The target was a DUF6718 family protein from Lachnospiraceae, or possibly one domain of it.

Target sequence: MSYLVAKRYNERGCIAIEVKPSRELAQMISKLGWKYLDEGIEIFTVSDPTVYGEYGPYHYFSDMDKFLEEIEKL

Starting antibody Fv, numbered sequentially along each chain: VH: EVQLQQSGVELVRAGSSVKMSCKASGYTSDNYMMNWVKQRPGQGLEWIGYNVPLIDKIAYNEKFKGKTTLTVDKSSSTAYMQLRSLTSEDSAVYFCARLERFDPFIQSEYWGQGTTLTVSS VL: DIQMTQIPSSLSASLGDRVSISCRASQDISNRLNWYQQKPDGTIKLLIYFASNLHSGVPSRFSGSGSGTDYSLTISNLEQEDIATYFCQQYRSTPRTFGGGTKLEIK

Co-folded model of the target and the binder:
């Protein structure tokens, strides 16, 4: 499946949550992208975060509400 | 391809307000950001602010807070910028610029032709 | 605010020349940089986004490069239609800011 990822520009470490494709997810990703566009935070998806060393360690969430709260703390 | 048509030349008196428009046509969506930019002769380009209707987000350059109000009429695909308490410093060409869908790595951006504002005393 | 320093402010060149315009940011902008062309009639269009990506319909003689704080626009094989003023703009953070512009003339 895919992971929704959030991280601050030029910093190691990011947060992630497993997601399934849907129209609702696509719209949520767009809204998050616009919300954080000028905040120095990247919002994107990846298929395999476990081998991606460029972004550093991933902190995984299983609860979407908690994931969304954690973006604010990045 | 999106096309932006801005309202025509404005000649207005100092102290008054003006509201100019930027209408999108062609293939459009509601997933966009509309920017507004000011250009005075010899002064280059200044970013005024943007409106993202999908999330009701409006951001202003602090320099233009209090001077401007940005709005969007989604049913007519028209964005508006209102300038208040006009002075000669507000005389400029004003552009709208529309960024289609969020993607910091792939952009599609279109500009209106500009609206010339002249403020008379 | 992120300051964008653009040089030169004006540039005179011949048809067929290769010219470069420099844009420096006061802090890292992580390639969040666009290049715009403003024609003499005042119309503006996007040339390059994300530092190096050619916008749709832009001739391949335009190219962008750079990273971090230092960026360049290069025009190869200069043509008459390239007479314009060129601006860089950062979109790393609010307020979005433009370079001062480079007016390109053909001698």
């Amino acid at each position: 499946m895919s992971y929704l990822v959030a991280k601050r520009y030029n910093e190691r470490g990011c947060i992630a949550i497993e997601v399934k494709p849907s129209r609702e997810l696509a719209q949520m990703i767009s809204k998050l992208g616009w919300k954080y566009l000028d905040e120095g935070i990247e919002i994107f998806t990846v298929s395999d975060p476990t081998v991606y060393g460029e972004y550093g360690p991933y902190h995984y969430f299983s609860d979407m509400d908690k994931f969304l709260e954690e973006i604010e703390k990045l | 391809e999106v096309q932006l048509q801005q309202s025509g030349v404005e000649l207005v008196r100092a102290g008054s307000s003006v509201k100019m428009s930027c209408k999108a046509s062609g293939y459009t969506s509601d997933n966009y950001m509309m920017n507004w930019v000011k250009q005075r002769p010899g002064q280059g380009l200044e970013w005024i602010g943007y409106n993202v209707p999908l999330i009701d987000k409006i951001a202003y350059n602090e320099k233009f807070k209090g001077k401007t109000t940005l709005t969007v009429d989604k049913s007519s695909s028209t964005a508006y910028m209102q300038l208040r308490s006009l002075t000669s410093e507000d005389s400029a060409v004003y552009f709208c610029a529309r960024l289609e869908r969020f993607d910091p790595f792939i952009q599609s951006e279109y500009w209106g032709q500009g609206t010339t504002l002249t403020v008379s005393s | 605010d992120i300051q964008m320093t653009q040089i030169p402010s004006s540039l005179s060149a011949s048809l067929g020349d290769r010219v470069s315009i420099s844009c420096r940011a006061s802090q890292d902008i992580s390639n969040r940089l666009n290049w715009y062309q403003q024609k003499p009639d005042g119309t503006i269009k996007l040339l390059i986004y994300f530092a190096s990506n050619l916008h749709s319909g832009v001739p391949s003689r335009f190219s962008g490069s750079g990273s971090g704080t230092d960026y360049s626009l290069t025009i190869s094989n200069l043509e008459q239609e390239d007479i314009a003023t060129y601006f860089c703009q950062q979109y790393r953070s609010t307020p979005r800011t433009f370079g001062g512009g480079t007016k390109l003339e053909i001698k």

All structures and changes in binding described here came from computational prediction, and none was measured in the laboratory.

## Round 1: VH 102

VH p.Phe102Pro improved predicted binding over the starting design and became the incumbent. In CDR-H3, phenylalanine had rested on Gly33, Trp34 and Leu37 of a target helix, whereas proline covered Ser30, Gly33 and Trp34. Its compact ring may have fitted closely over the glycine while stiffening the loop. VH Phe105 gained packing against target Glu42, although VL lost hydrogen bonds to target Tyr9 and Asn10 and some packing on Asp38.

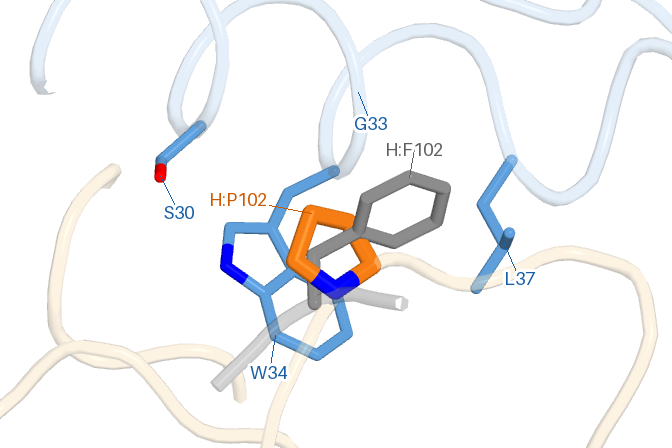
VH p.Phe102Pro beside target Ser30, Gly33, Trp34 and Leu37, with the old side chain gray, the new one orange and target residues blue. Only one of the repeated predictions is pictured each time, with dashes for its possible hydrogen bonds; the text follows the consensus of the predictions, so the two can differ.

## Round 2: VH 55 and VL 32

With VH p.Ile55Thr/VL p.Arg32Ser, predicted binding was greatly reduced. VH Ile55 in CDR-H2 had lain against target Lys31, Trp34 and Lys35, and the smaller, polar threonine no longer reached Lys35. In CDR-L1, serine lost the arginine's packing on target Tyr9 and found no stable replacement. Both edits removed contact surface, so either could have been responsible.

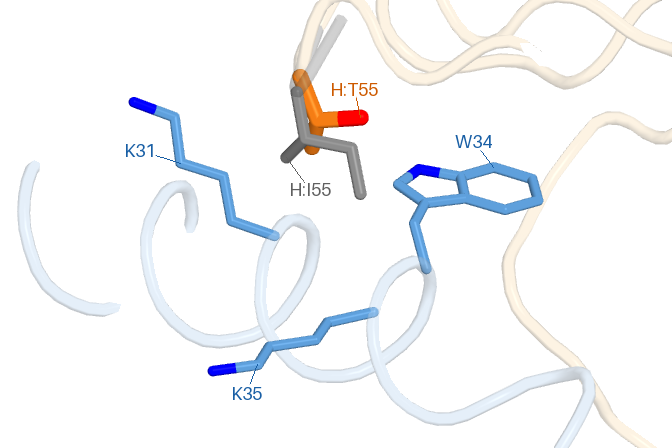
VH p.Ile55Thr with target Lys31, Trp34 and Lys35.

## Round 3: VH 31 and VL 94

VH p.Asn31Asp/VL p.Thr94Val left predicted binding essentially unchanged, and neither edit was kept. Aspartate, similar in shape to asparagine, preserved the hydrogen bonds from CDR-H1 to target Ser30 and Trp34. In CDR-L3, valine packed against target Asp38, which threonine had only grazed, without evident benefit.

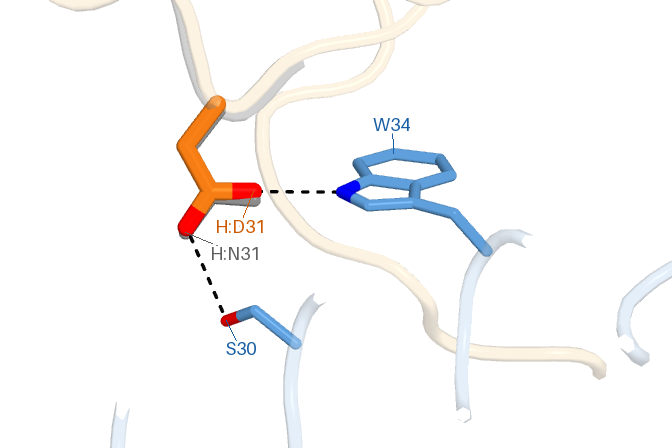
VH p.Asn31Asp with target Ser30 and Trp34.

## Round 4: VH 101 and VL 30

VH p.Arg101Pro/VL p.Ser30Asn was computed to be unfavorable. VL Ser30 in CDR-L1 had hydrogen-bonded to target Asn10, while asparagine leaned on Tyr9 instead. VH residue 101 only brushed target Trp34 before and after, though a second consecutive proline could have strained CDR-H3. Either effect might have outweighed a salt bridge gained between VL Arg32 and target Glu42.

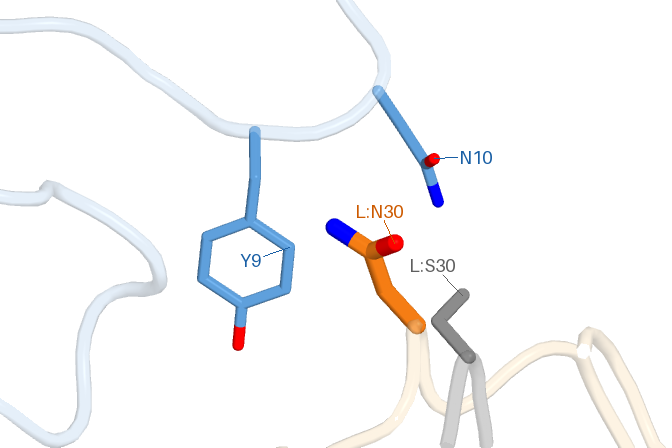
VL p.Ser30Asn with target Tyr9 and Asn10.

## Round 5: VH 33 and 101

By the model, VH p.Met33Val/p.Arg101Phe was far less likely to bind than the incumbent. The complex could not be modelled reliably, leaving the new contacts unknown. VH Met33 in CDR-H1 had packed against target Trp34 and Leu37, and a short, branched valine may have been unable to reach this hydrophobic patch. Replacing the peripheral arginine with an aromatic ring may also have contributed.

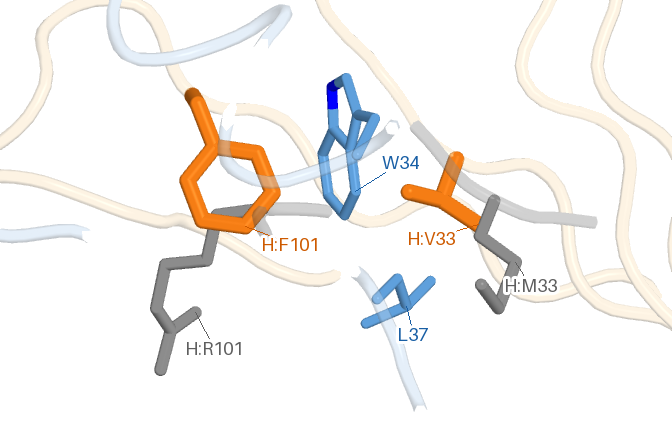
VH p.Met33Val/p.Arg101Phe with target Trp34 and Leu37.

## Round 6: VH 99

Predicted binding remained about level after VH p.Leu99Met, which was not retained. Methionine kept the leucine's contact with target Trp34 and extended to Leu37. Further along CDR-H3, however, VH Pro102, Pro104 and Phe105 lost packing on target Ser30, Leu37 and Glu42, respectively. The longer side chain appeared to redistribute the loop's contacts without a net gain.

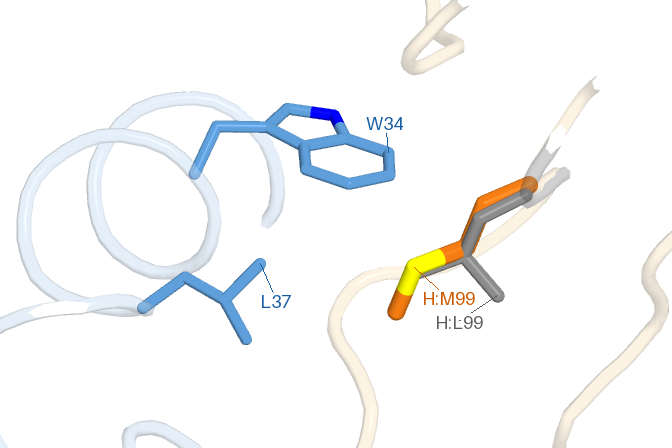
VH p.Leu99Met with target Trp34 and Leu37.

## Round 7: VH 106

VH p.Ile106Leu was computed to be neutral, and the incumbent stood. Neither isomer made lasting contact with the target from this CDR-H3 position. VL Arg32 gained a salt bridge to target Glu42, while VH Pro102 and Pro104 slipped from target Ser30 and Leu37, shifts that may have offset one another.

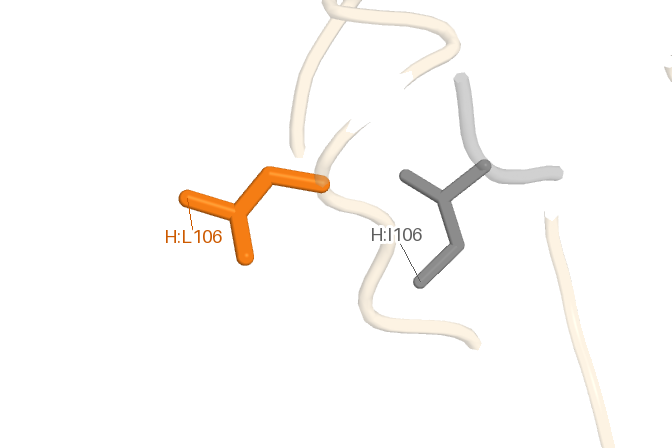
VH p.Ile106Leu, with the old binder laid onto the new pose and no target residue close enough to be drawn.

## Round 8: VH 106 and VL 96

VH p.Ile106Leu/VL p.Arg96His was superior by the score, and both edits entered the new incumbent. VH Leu106 again stayed clear of the target and had been neutral alone, which pointed to the histidine as the source of improvement, at least in this pairing.

In CDR-L3, arginine had formed a salt bridge with target Asp38; histidine hydrogen-bonded to that residue and packed against it. VH Lys57 gained salt bridges to target Asp38 and Glu39, suggesting that the shorter, largely neutral histidine left this acidic loop more available to the lysine. VL Asp28 recovered its hydrogen bond to target Asn10, while VH Asn31, Leu54 and Pro102 lost contact with target Ser30.

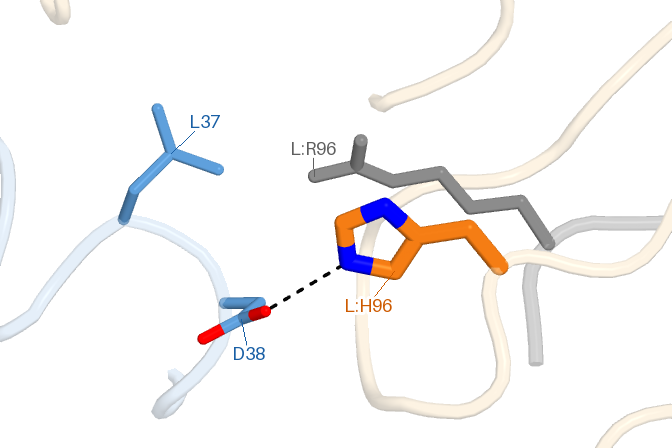
VL p.Arg96His with target Leu37 and Asp38.

## Round 9: VH 102 and VL 93

Against the new incumbent, VH p.Pro102Leu/VL p.Ser93Leu sharply reduced predicted binding. Leucine at VH 102 lost the proline's hold on target Gly33 and Trp34, whereas VL residue 93 remained in marginal contact with target Asp38. Despite some gains elsewhere, the salt bridge from VH Lys57 to target Glu39 and the packing of VL His96 on Asp38 also disappeared. Loss of the proline was the likelier cause, although it was not tested alone.

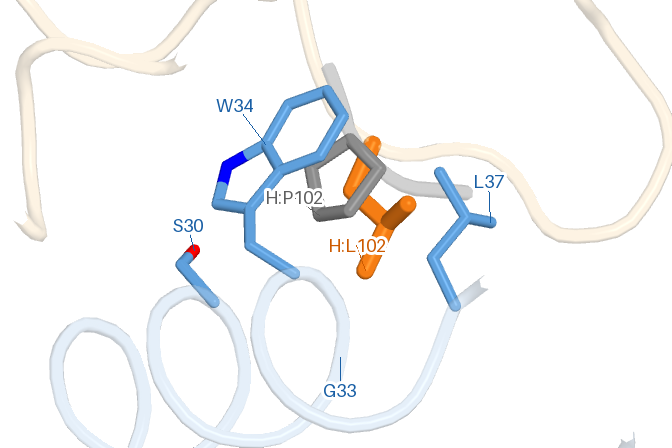
VH p.Pro102Leu with target Ser30, Gly33, Trp34 and Leu37.

## Round 10: VH 31 and 102

VH p.Asn31Asp/p.Pro102Glu proved far inferior by the score. Aspartate kept the hydrogen bond to target Trp34 and added one to Ser30, but glutamate made no persistent contact where proline had covered Gly33 and Trp34. Contacts with target Asp38 and Glu39 were lost as in round 9. Since aspartate had been tolerated in round 3, the glutamate was the more probable liability, being flexible and charged beside a nonpolar surface.

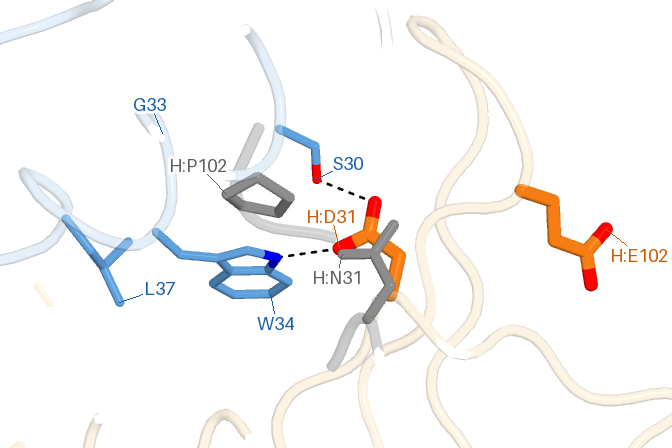
VH p.Asn31Asp/p.Pro102Glu with target Ser30, Gly33, Trp34 and Leu37.

## Round 11: VH 50 and 101

VH p.Tyr50Asn/p.Arg101Val was computed to be highly unfavorable. No dependable binding arrangement emerged. VH Tyr50 in CDR-H2 had both hydrogen-bonded to and packed against target Asp38, and asparagine probably lacked the reach to do the same. VH Arg101 had only skimmed target Trp34, but its replacement could have altered the loop, so the cause remained unresolved.

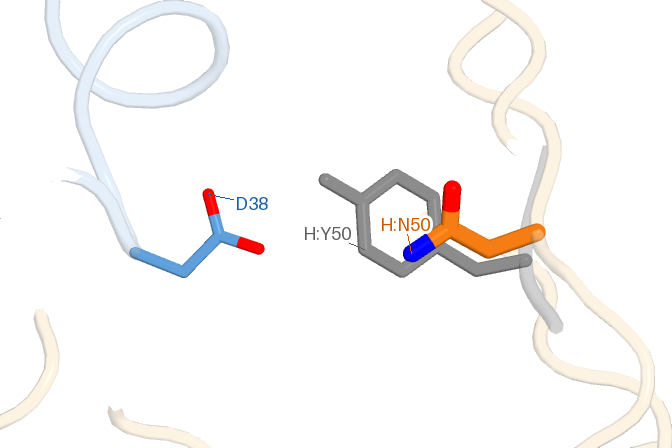
VH p.Tyr50Asn with target Asp38.

## Round 12: VH 31

The single edit VH p.Asn31Lys made the antibody much less likely to bind, by the model. Lysine gave up the asparagine's hydrogen bond to target Trp34 and bonded to Gln27 instead, and VL Arg32 lost its hydrogen bond to target Tyr9. Asparagine and aspartate both offer a short side chain with an accepting oxygen, which this site seemed to prefer to a long, positively charged donor.

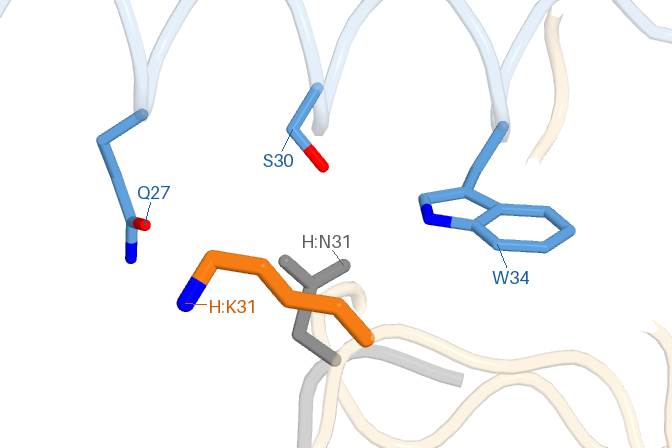
VH p.Asn31Lys with target Gln27, Ser30 and Trp34.

## Round 13: VH 54

VH p.Leu54Phe brought no appreciable change in predicted binding and was not carried forward. The larger CDR-H2 side chain kept contact with target Lys31 and reached Gln27, while VH Asn31 regained its hydrogen bond to target Ser30. Additional contact along this polar stretch of the helix apparently counted for little.

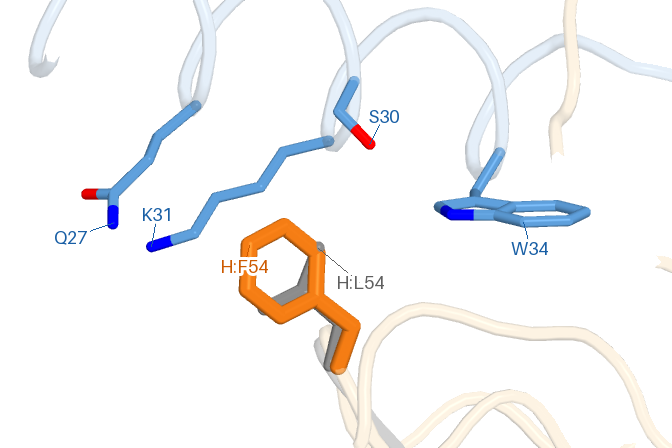
VH p.Leu54Phe with target Gln27, Ser30, Lys31 and Trp34.

## Round 14: VH 50 and VL 94

Predicted binding was severely reduced by VH p.Tyr50Leu/VL p.Thr94Tyr. Leucine lost both the tyrosine's hydrogen bond and its packing on target Asp38. The new VL tyrosine did hydrogen-bond to Asp38, but VH Ile55 and Lys57 lost contact with target Lys35, and the salt bridge to Glu39 broke. A hydroxyl supplied from VL thus seemed a poor substitute, although its bulky ring may itself have disturbed the fit.

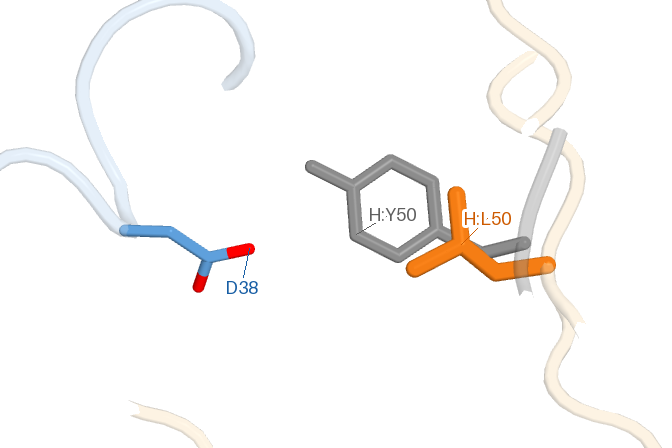
VH p.Tyr50Leu with target Asp38.

## Round 15: VH 52 and 102

VH p.Val52Trp/p.Pro102Ile was markedly inferior by the score. The model could not place this variant with confidence. VH Val52 in CDR-H2 had packed on target Trp34, and VH Pro102 on Gly33 and Trp34. Tryptophan may have crowded the helix and isoleucine may have loosened CDR-H3, but these effects could not be separated.

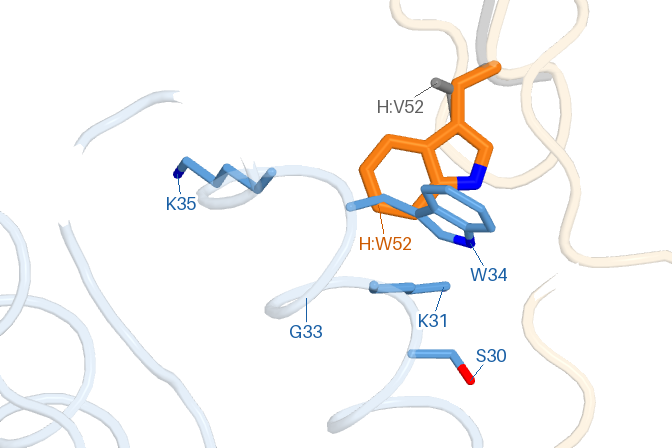
VH p.Val52Trp near target Ser30, Lys31, Gly33, Trp34 and Lys35, with the variant laid onto the earlier design's pose.

## The resulting design and the target's preferences

The best design was the incumbent from round 8, carrying VH p.Phe102Pro/VH p.Ile106Leu/VL p.Arg96His. Its predicted binding was greatly improved over the start, and its interface was modelled with confidence.

Final sequence: VH: EVQLQQSGVELVRAGSSVKMSCKASGYTSDNYMMNWVKQRPGQGLEWIGYNVPLIDKIAYNEKFKGKTTLTVDKSSSTAYMQLRSLTSEDSAVYFCARLERPDPFLQSEYWGQGTTLTVSS VL: DIQMTQIPSSLSASLGDRVSISCRASQDISNRLNWYQQKPDGTIKLLIYFASNLHSGVPSRFSGSGSGTDYSLTISNLEQEDIATYFCQQYRSTPHTFGGGTKLEIK

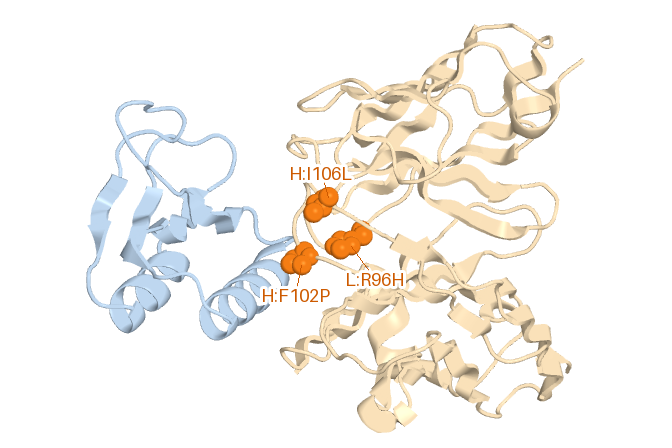
The whole final complex, with the target pale blue, the binder pale orange and side chains that differ from the start as orange spheres.

The predictions favored a close, largely hydrophobic fit around target Trp34 and its helical neighbors, provided by VH Met33, Val52, Ile55, Leu99 and Pro102. Proline outperformed phenylalanine at VH 102, and a short hydrogen-bond acceptor suited VH 31. At target Asp38 and Glu39, the preferred combination was VH Tyr50 and VL His96 for hydrogen bonding and packing, with VH Lys57 supplying positive charge. Target Tyr9, Asn10 and Glu42 formed a further patch, met by polar VL Asp28 and Ser30 and by the long side chains of VL Arg32 and Arg92.

Lysine at VH 31 was the clearest edit to avoid. The predictions also disfavored variants that replaced VH Tyr50, Arg101 or Pro102, shortened VH Met33, VH Ile55 or VL Arg32, or enlarged VH Val52 or VL Ser30, although each of these was tested only alongside another edit. Hydrophobic exchanges at VH 54, 99 and 106 were tolerated, but alone they offered no predicted advantage.